Recognition of a strand edge in an actinomycete nucleotide-binding domain protein

The exposed edge of a beta strand offers backbone hydrogen bonds that almost any sequence could satisfy, so a binder must recognize it by the surrounding side chains. In this target, a nucleotide-binding domain containing protein from Actinomycetes, those side chains mix nonpolar surface with charge. The structures described here are predicted, and all effects on binding are computed from them rather than measured.

Target sequence: LGEGDHVGVVAGPGRTLLVCGSHTAAAGRQLTYACAGRGAPVVVGTDDALADPDATAARLVRDLAGDLSAGGWAALASERERRAEHDTLAHGESVMRAVVGAVAALREQVDVVVTKGGITGAQVARDGLGAVSARVRGQVLPGVSVWDLMTPGGRAVVQVVVPGNVGDDDALDAALAAVGV

Starting minibinder, 67 residues: SEREVSVDDLDEAARGTREDFLVTMPVRQRPGAPPEQMVVLVDDRDPAGRILSDDEFKAKIRRALAQ

Co-folded model of the target and the binder:
């Protein structure tokens, strides 16, 4: 998927949103490394999402829109502390609904979306950004695909797709650096 | 111009990715152009969860590519 030549990724003043949906320890280390110089992510509360994912999405949007307006960059992550009671299908579905709902509300305000996690990448593209297809540009790093897609409103968005199981602790940082963040 | 996908590539896509909502396949962005790889964000189910026939799934892929 996305296997092809290395490509340069657009550098410049593009507004960028990171979405980290993976709960793995490796994804957490990558997120921590990437955010150390960039500020803490906005976090989806798992209990909040289960109780009311749409209201949760609305709160996420306010915080994320503020970060995008202030610095052209925002990060959204699932809750990093894992609790056994949160390991249900209903919790996972509710968190993802809140995440893609927030992305959908912001999609006309972003130029680049970086997704961490394979399921997250596909759901963000389809259910968040509203794309039905994307052109595969190539890879910015081994295993990290770059997609060109279009929102329903006609906005061109570049999605950098970082699989959940790819790279060392600095891989997400490298992907963000490649899009100028 | 209308995007083109070959019948053979469409048949291959329908055989290989019926349960995923992500299909990667070559597509010509216009008649006569070299093919480029596209990701099509579709699955092989209708909203009620019924598995689509091959013809229905191929039609779903074509509709996504027409946008």
């Amino acid at each position: 998927l996305g296997e092809g030549d290395h490509v340069g990724v657009v550098a410049g003043p593009g507004r960028t949103l990171l979405v980290c949906g993976s709960h793995t320890a490796a994804a957490g280390r990558q997120l921590t490394y990437a955010c150390a110089g960039r500020g803490a992510p906005v976090v989806v509360g798992t209990d909040d999402a289960l109780a009311d994912p749409d209201a949760t999405a609305a709160r996420l949007v306010r915080d994320l829109a503020g970060d995008l307006s202030a610095g052209g960059w925002a990060a959204l992550a699932s809750e990093r502390e894992r609790r056994a009671e949160h390991d249900t299908l209903a919790h996972g579905e509710s968190v993802m609904r809140a995440v893609v709902g927030a992305v959908a509300a912001l999609r006309e305000q972003v130029d680049v979306v970086v997704t961490k996690g394979g399921i997250t990448g596909a759901q963000v593209a389809r259910d968040g950004l509203g794309a039905v297809s994307a052109r595969v540009r190539g890879q910015v790093l081994p295993g990290v695909s770059v997609w060109d897609l279009m929102t329903p409103g006609g906005r061109a968005v570049v999605q950098v797709v970082v699989p959940g199981n790819v790279g060392d602790d600095d891989a997400l940082d490298a992907a963000l650096a490649a899009v100028g963040v | 111009s209308e995007r083109e996908v070959s019948v053979d590539d469409l048949d291959e896509a329908a055989r290989g990715t019926r349960e995923d909502f992500l299909v990667t396949m070559p597509v010509r962005q216009r008649p006569g152009a070299p093919p480029e790889q596209m990701v099509v964000l579709v699955d092989d189910r209708d909203p009620a969860g019924r598995i689509l026939s091959d013809d229905e799934f191929k039609a779903k892929i074509r509709r996504a590519l027409a946008q």

Initially, binder Gln37 and Val39, in the third strand, and Leu41, in the following loop, form backbone hydrogen bonds with target Val136, Ala134 and Val132, respectively. Binder Leu22 and Val39 meet target Trp147, while binder Phe21 lies against a target helix. Each round edits the running best, beginning with this design.

Round 1. If Phe21 to Tyr is introduced into a binder loop, binding is predicted to improve. The ring keeps target Gln123 and Arg126 but leaves Ala122, and binder Met38 gains target Ser133. A hydroxyl may suit these polar helix residues, although no new hydrogen bond appears. The edit is carried forward.

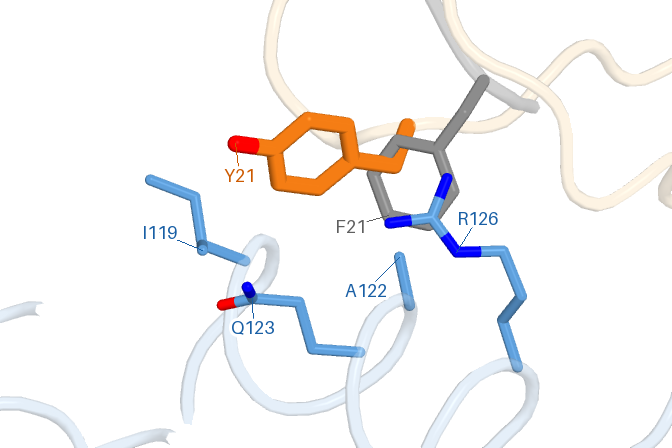
Phe21 to Tyr beside target Ala122, Gln123 and Arg126, with the old side chain gray, the new one orange and target residues blue. Throughout, dashed lines are the polar contacts of just the one model drawn; the description keeps to bonds found in a majority of the models.

Round 2. Versus the running best, the variant with Gln29 to Glu and Leu41 to Tyr is predicted to be much the weaker binder. Binder loop residue 29 leaves target Arg135. Leucine had nestled among target Ala125, Arg126, Ala131, Val132 and Ser133; tyrosine instead meets Gly118 and Trp147 in a different pose, trading the backbone bond with Val132 for a hydrogen bond to the Gly118 backbone. The ring may not fit the original niche. Neither edit is kept.

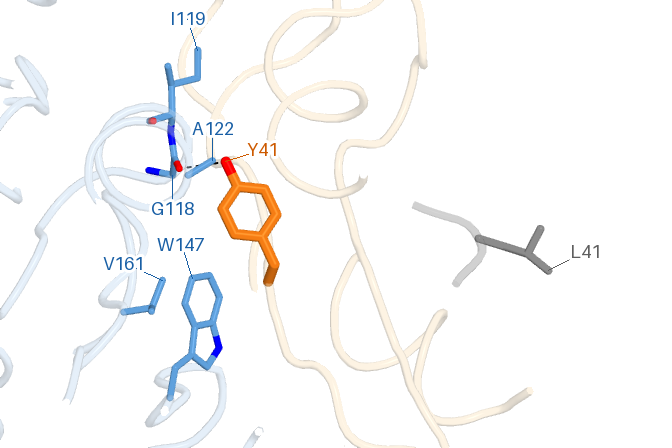
Leu41 to Tyr near target Gly118 and Trp147, with the old binder laid onto the new pose.

Round 3. With Asp20 to Tyr, predicted affinity falls sharply. This binder loop residue exchanges target Ile119 for Gln123, Arg126 and Asp127, hydrogen bonding to the last. Binder Leu41 meanwhile loses target Ala131 and gains Trp147, so accommodating the ring may disturb neighbouring packing. Asp20 stays.

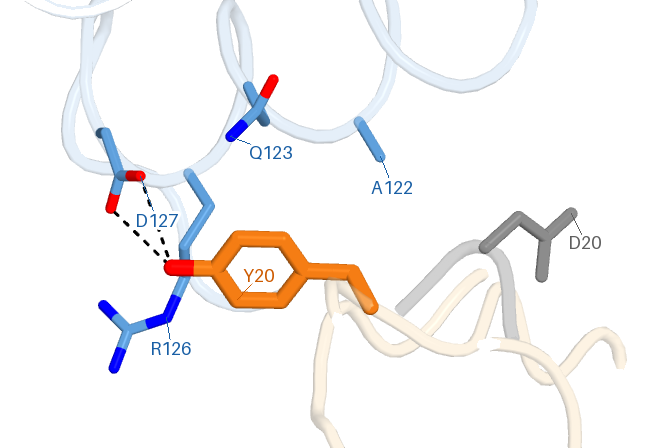
Asp20 to Tyr near target Gln123, Arg126 and Asp127, with the old binder laid onto the new pose.

Round 4. If Ser6 to Thr, Thr17 to Ile and Phe57 to Leu are made, binding is expected to improve. These positions, in the binder's first strand and two helices, have no lasting target contact before or after. Elsewhere, binder Val39 gains packing against target Ala134, and binder Val42 and Ala64 against target Val132, while losses include the salt bridge from binder Glu36 to target Arg135. An indirect effect through the fold is plausible, but no single edit can be credited. All three are retained.

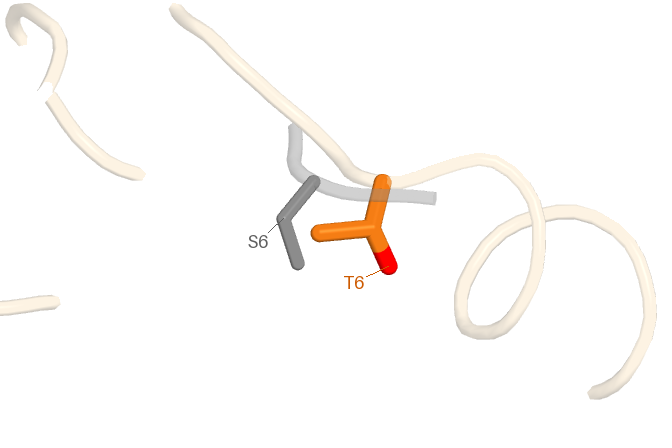
Ser6 to Thr, with no target residue near enough to be drawn.

Round 5. Per the model, binding after Val40 to Trp, Leu41 to Ile and Gln67 to Tyr moves steeply downward from the running best. The new tryptophan and terminal tyrosine rest on target Ser133 and Val132, respectively, where their predecessors only grazed Val132. Isoleucine exchanges target Ala131 for Ala122. Binder Val42 loses target Val132, and binder Ala64 its backbone hydrogen bond to target Ser133, suggesting a poorer fit at this end of the strand. The edits are discarded.

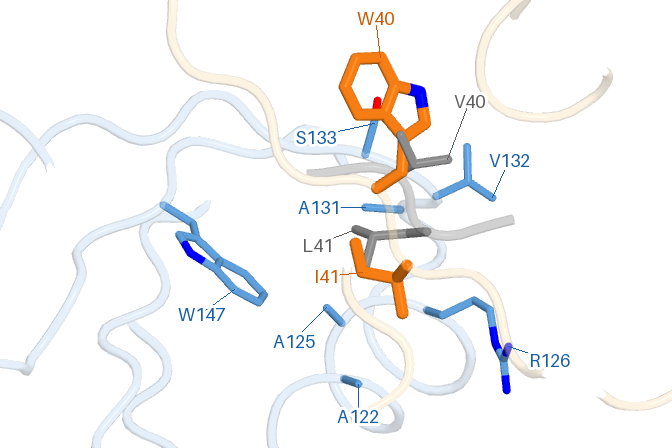
Leu41 to Ile and Val40 to Trp near target Ala122, Ala131, Val132 and Ser133.

Round 6. If Gln37 to Pro, Met38 to Glu and Val39 to Ala are introduced into the binder's third strand, predicted binding weakens greatly. The backbone bonds persist, and glutamate adds a hydrogen bond to target Ser133, but alanine lacks valine's packing against target Ala134. Binder Arg3 also approaches the like charge of target Arg135. Reduced nonpolar contact and proline's poor fit to strands may both contribute. The running best stands.

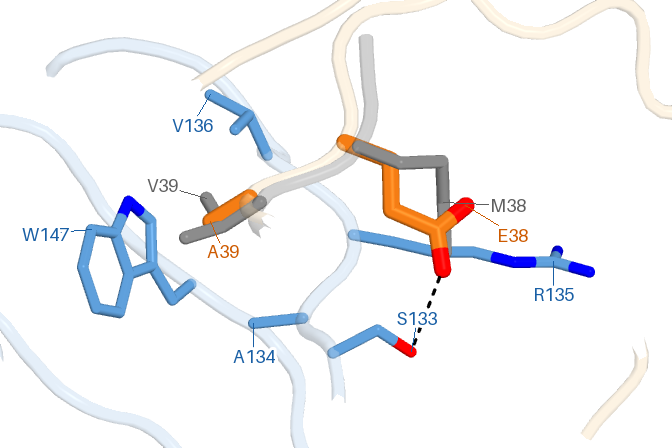
Val39 to Ala and Met38 to Glu beside target Ser133, Ala134, Arg135 and Trp147.

Round 7. Versus the running best, the variant with Asp8 to Ser and Asp43 to Arg is modelled as the stronger binder. Both sit in binder loops, and position 8 makes no stable target contact in either form. Asp43 only brushed target Arg126; arginine lies against it and forms a salt bridge with target Asp127. That pairing plausibly outweighs repulsion between the arginines, although the edits are not tested separately. Both are carried forward.

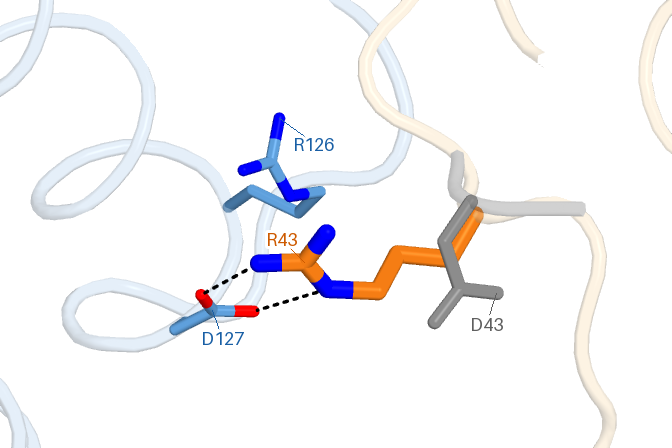
Asp43 to Arg beside target Arg126 and Asp127.

Round 8. With Thr24 to Tyr, in the binder's second strand, computed affinity drops a long way. Threonine has no persistent target contact, whereas tyrosine reaches target Val136 and Trp147. These added contacts do not explain the loss. Thr24 remains.

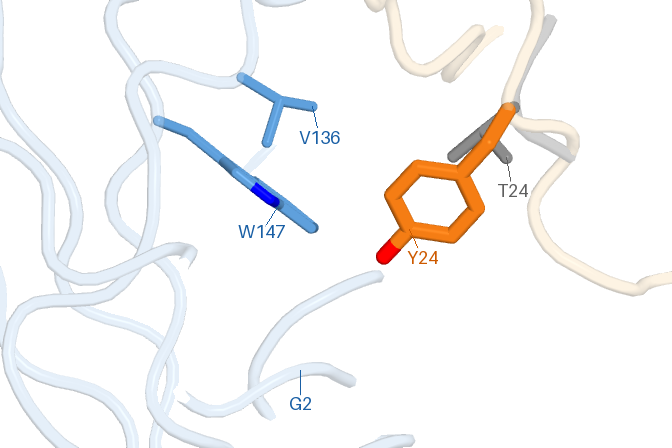
Thr24 to Tyr near target Gly2, Val136 and Trp147.

Round 9. If Met38 to Arg is made, binding is expected to suffer. Arginine still covers target Ala134 and Arg135 and adds a hydrogen bond to Ser133, but binder Val39 loses its packing against target Ala134. Methionine's uncharged, nonpolar chain probably lies more comfortably across this strand, and it is kept.

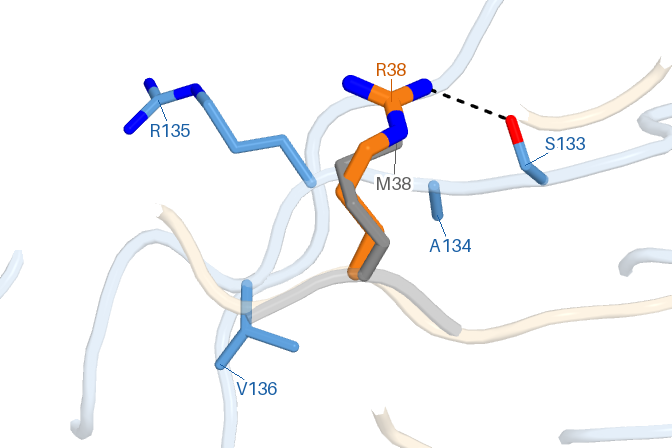
Met38 to Arg beside target Ser133, Ala134 and Arg135.

Round 10. Per the model, binding after Leu22 to Phe and Arg43 to Lys moves downward relative to the running best. In the binder's second strand, phenylalanine keeps target Trp147 but exchanges Leu1 for Ala122. Lysine reproduces arginine's contacts, including the salt bridge with target Asp127. The contacts leave the cause unclear, and neither edit is adopted.

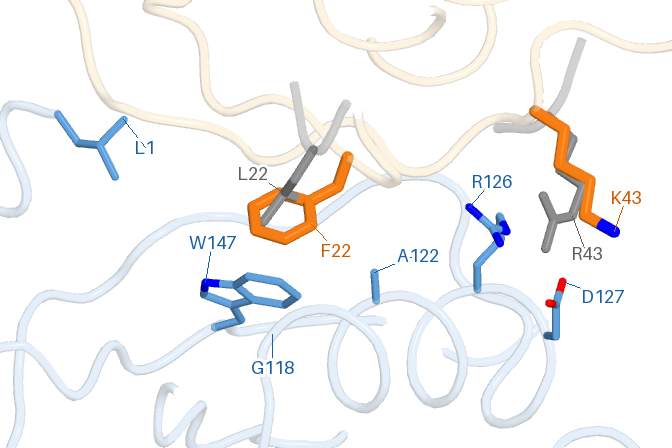
Arg43 to Lys and Leu22 to Phe near target Leu1, Arg126, Asp127 and Trp147.

Round 11. If Glu4 to Ala and Met38 to Gln are introduced, binding is predicted to weaken. Position 4, in the binder's first strand, lets go of target Leu1. Glutamine only skims target Ser133, Ala134 and Arg135, where methionine sat against the latter two. Either loss of packing could be responsible, and both edits are dropped.

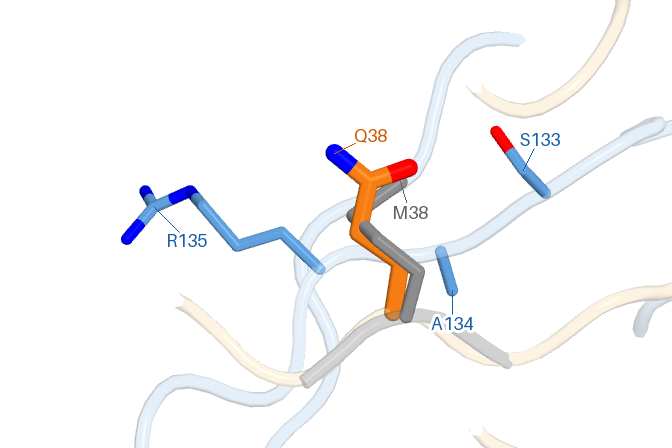
Met38 to Gln beside target Ser133, Ala134 and Arg135.

Round 12. Versus the running best, the variant with Val39 to Ile and Arg43 to Asp is computed to bind far more weakly. Isoleucine keeps valine's contacts and adds target Val136, but binder Met38 loses target Ala134. Aspartate cannot form the salt bridge with target Asp127, a likely cost, though the larger strand residue may share the blame. The running best is unchanged.

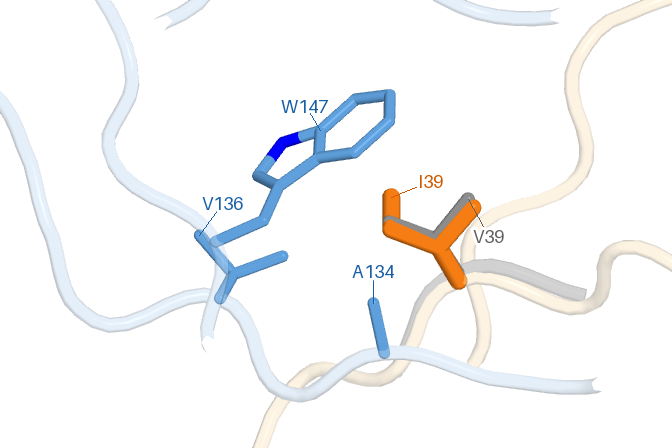
Val39 to Ile near target Ala134, Val136 and Trp147.

Round 13. With Leu22 to Tyr, Leu41 to Tyr and Val42 to Leu, predicted affinity falls steeply. The pose shifts, and binder residue 41 retains only target Ser133, losing its backbone bond with Val132. Binder residues 22 and 42 lose target Leu1 and Val132, respectively. As in round 2, tyrosine at 41 accompanies a displaced binder, which suggests a poor fit. None is kept.

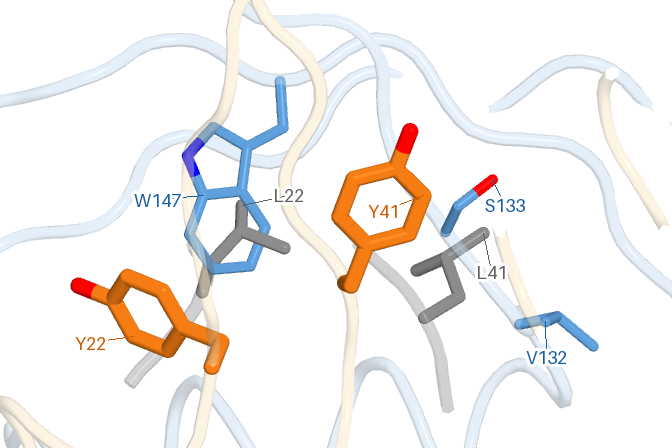
Leu41 to Tyr and Leu22 to Tyr near target Val132, Ser133 and Trp147, with the old binder laid onto the new pose.

Round 14. If Val39 to Ala, Leu41 to Phe and Arg43 to Asp are made, binding is expected to be severely compromised. Phenylalanine preserves leucine's contacts and extends to target Ala134 and Trp147. However, alanine gives up packing against target Ala134, and the salt bridge with target Asp127 disappears. These losses may account for the decline, leaving the ring's own effect unknown. All three are rejected.

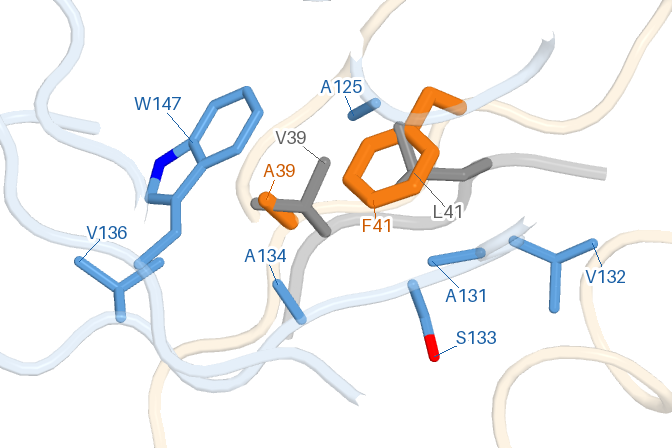
Leu41 to Phe and Val39 to Ala near target Ala125, Val132, Ala134 and Trp147.

Round 15. Per the model, binding after Ala64 to Leu moves far below that of the running best. This residue in the binder's second helix still touches target Val132, but its backbone hydrogen bond to target Ser133 is lost. The larger side chain probably prevents the helix from approaching closely enough. Ala64 stays.

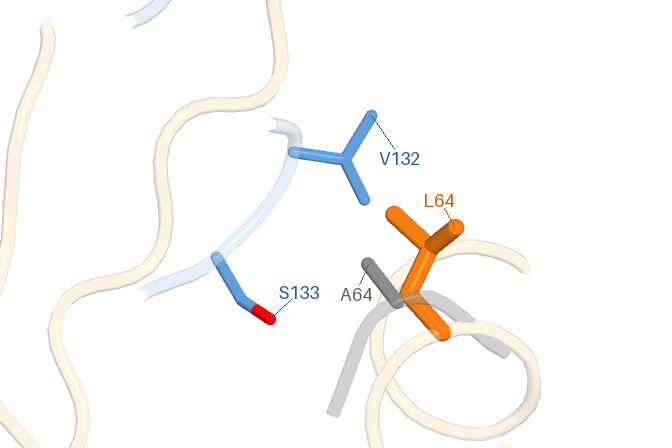
Ala64 to Leu beside target Val132 and Ser133.

Round 16. If Glu4 to Arg, Gln37 to Glu and Leu41 to Ile are introduced, predicted binding weakens greatly. Binder residue 4 leaves target Leu1, which binder Glu37 picks up while keeping its backbone bond. Isoleucine also keeps its backbone bond, but exchanges target Ala125, Ala131 and Ser133 for Ala122 and Trp147. As in round 5, branching near the backbone may redirect this side chain unfavorably. The edits are set aside.

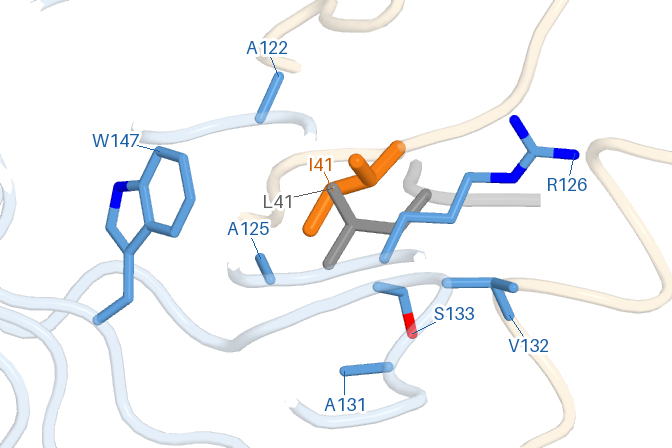
Leu41 to Ile near target Ala122, Ala125, Ala131 and Trp147.

The best design overall is that of round 7, predicted to bind far better than the start, with a confidently modelled interface. It carries Ser6 to Thr, Asp8 to Ser, Thr17 to Ile, Phe21 to Tyr, Asp43 to Arg and Phe57 to Leu.

Final sequence: SEREVTVSDLDEAARGIREDYLVTMPVRQRPGAPPEQMVVLVRDRDPAGRILSDDELKAKIRRALAQ

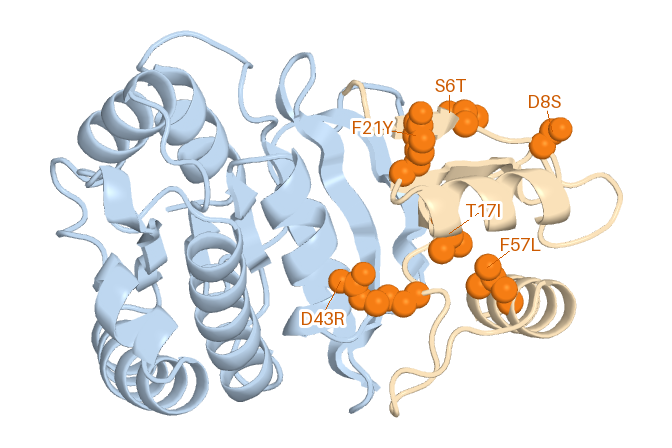
The final complex, with the target pale blue, the binder pale orange and side chains that differ from the start as orange spheres.

For this target, the predictions favor backbone pairing from binder positions 37, 39 and 41 to target Val136, Ala134 and Val132, supported by moderately sized nonpolar side chains. These are binder Met38 across target Ala134 and Arg135, binder Val39 and Leu22 against target Trp147, binder Val42 on target Val132, and binder Leu41 between the target's helix and loop. They also favor a small residue at binder position 64, tyrosine over phenylalanine at 21, and arginine at 43, within reach of target Asp127. The preferences at 22, 39, 41, 42 and 43 rest on combined edits and are less certain.

In the binder, the predictions argue against tyrosine at 20 or 24, leucine at 64 and arginine at 38. More tentatively, they disfavor other polar residues at 38, aromatic or beta-branched residues at 41, and aspartate at 43. They favor preserving the close fit along the strand over simply adding contacts.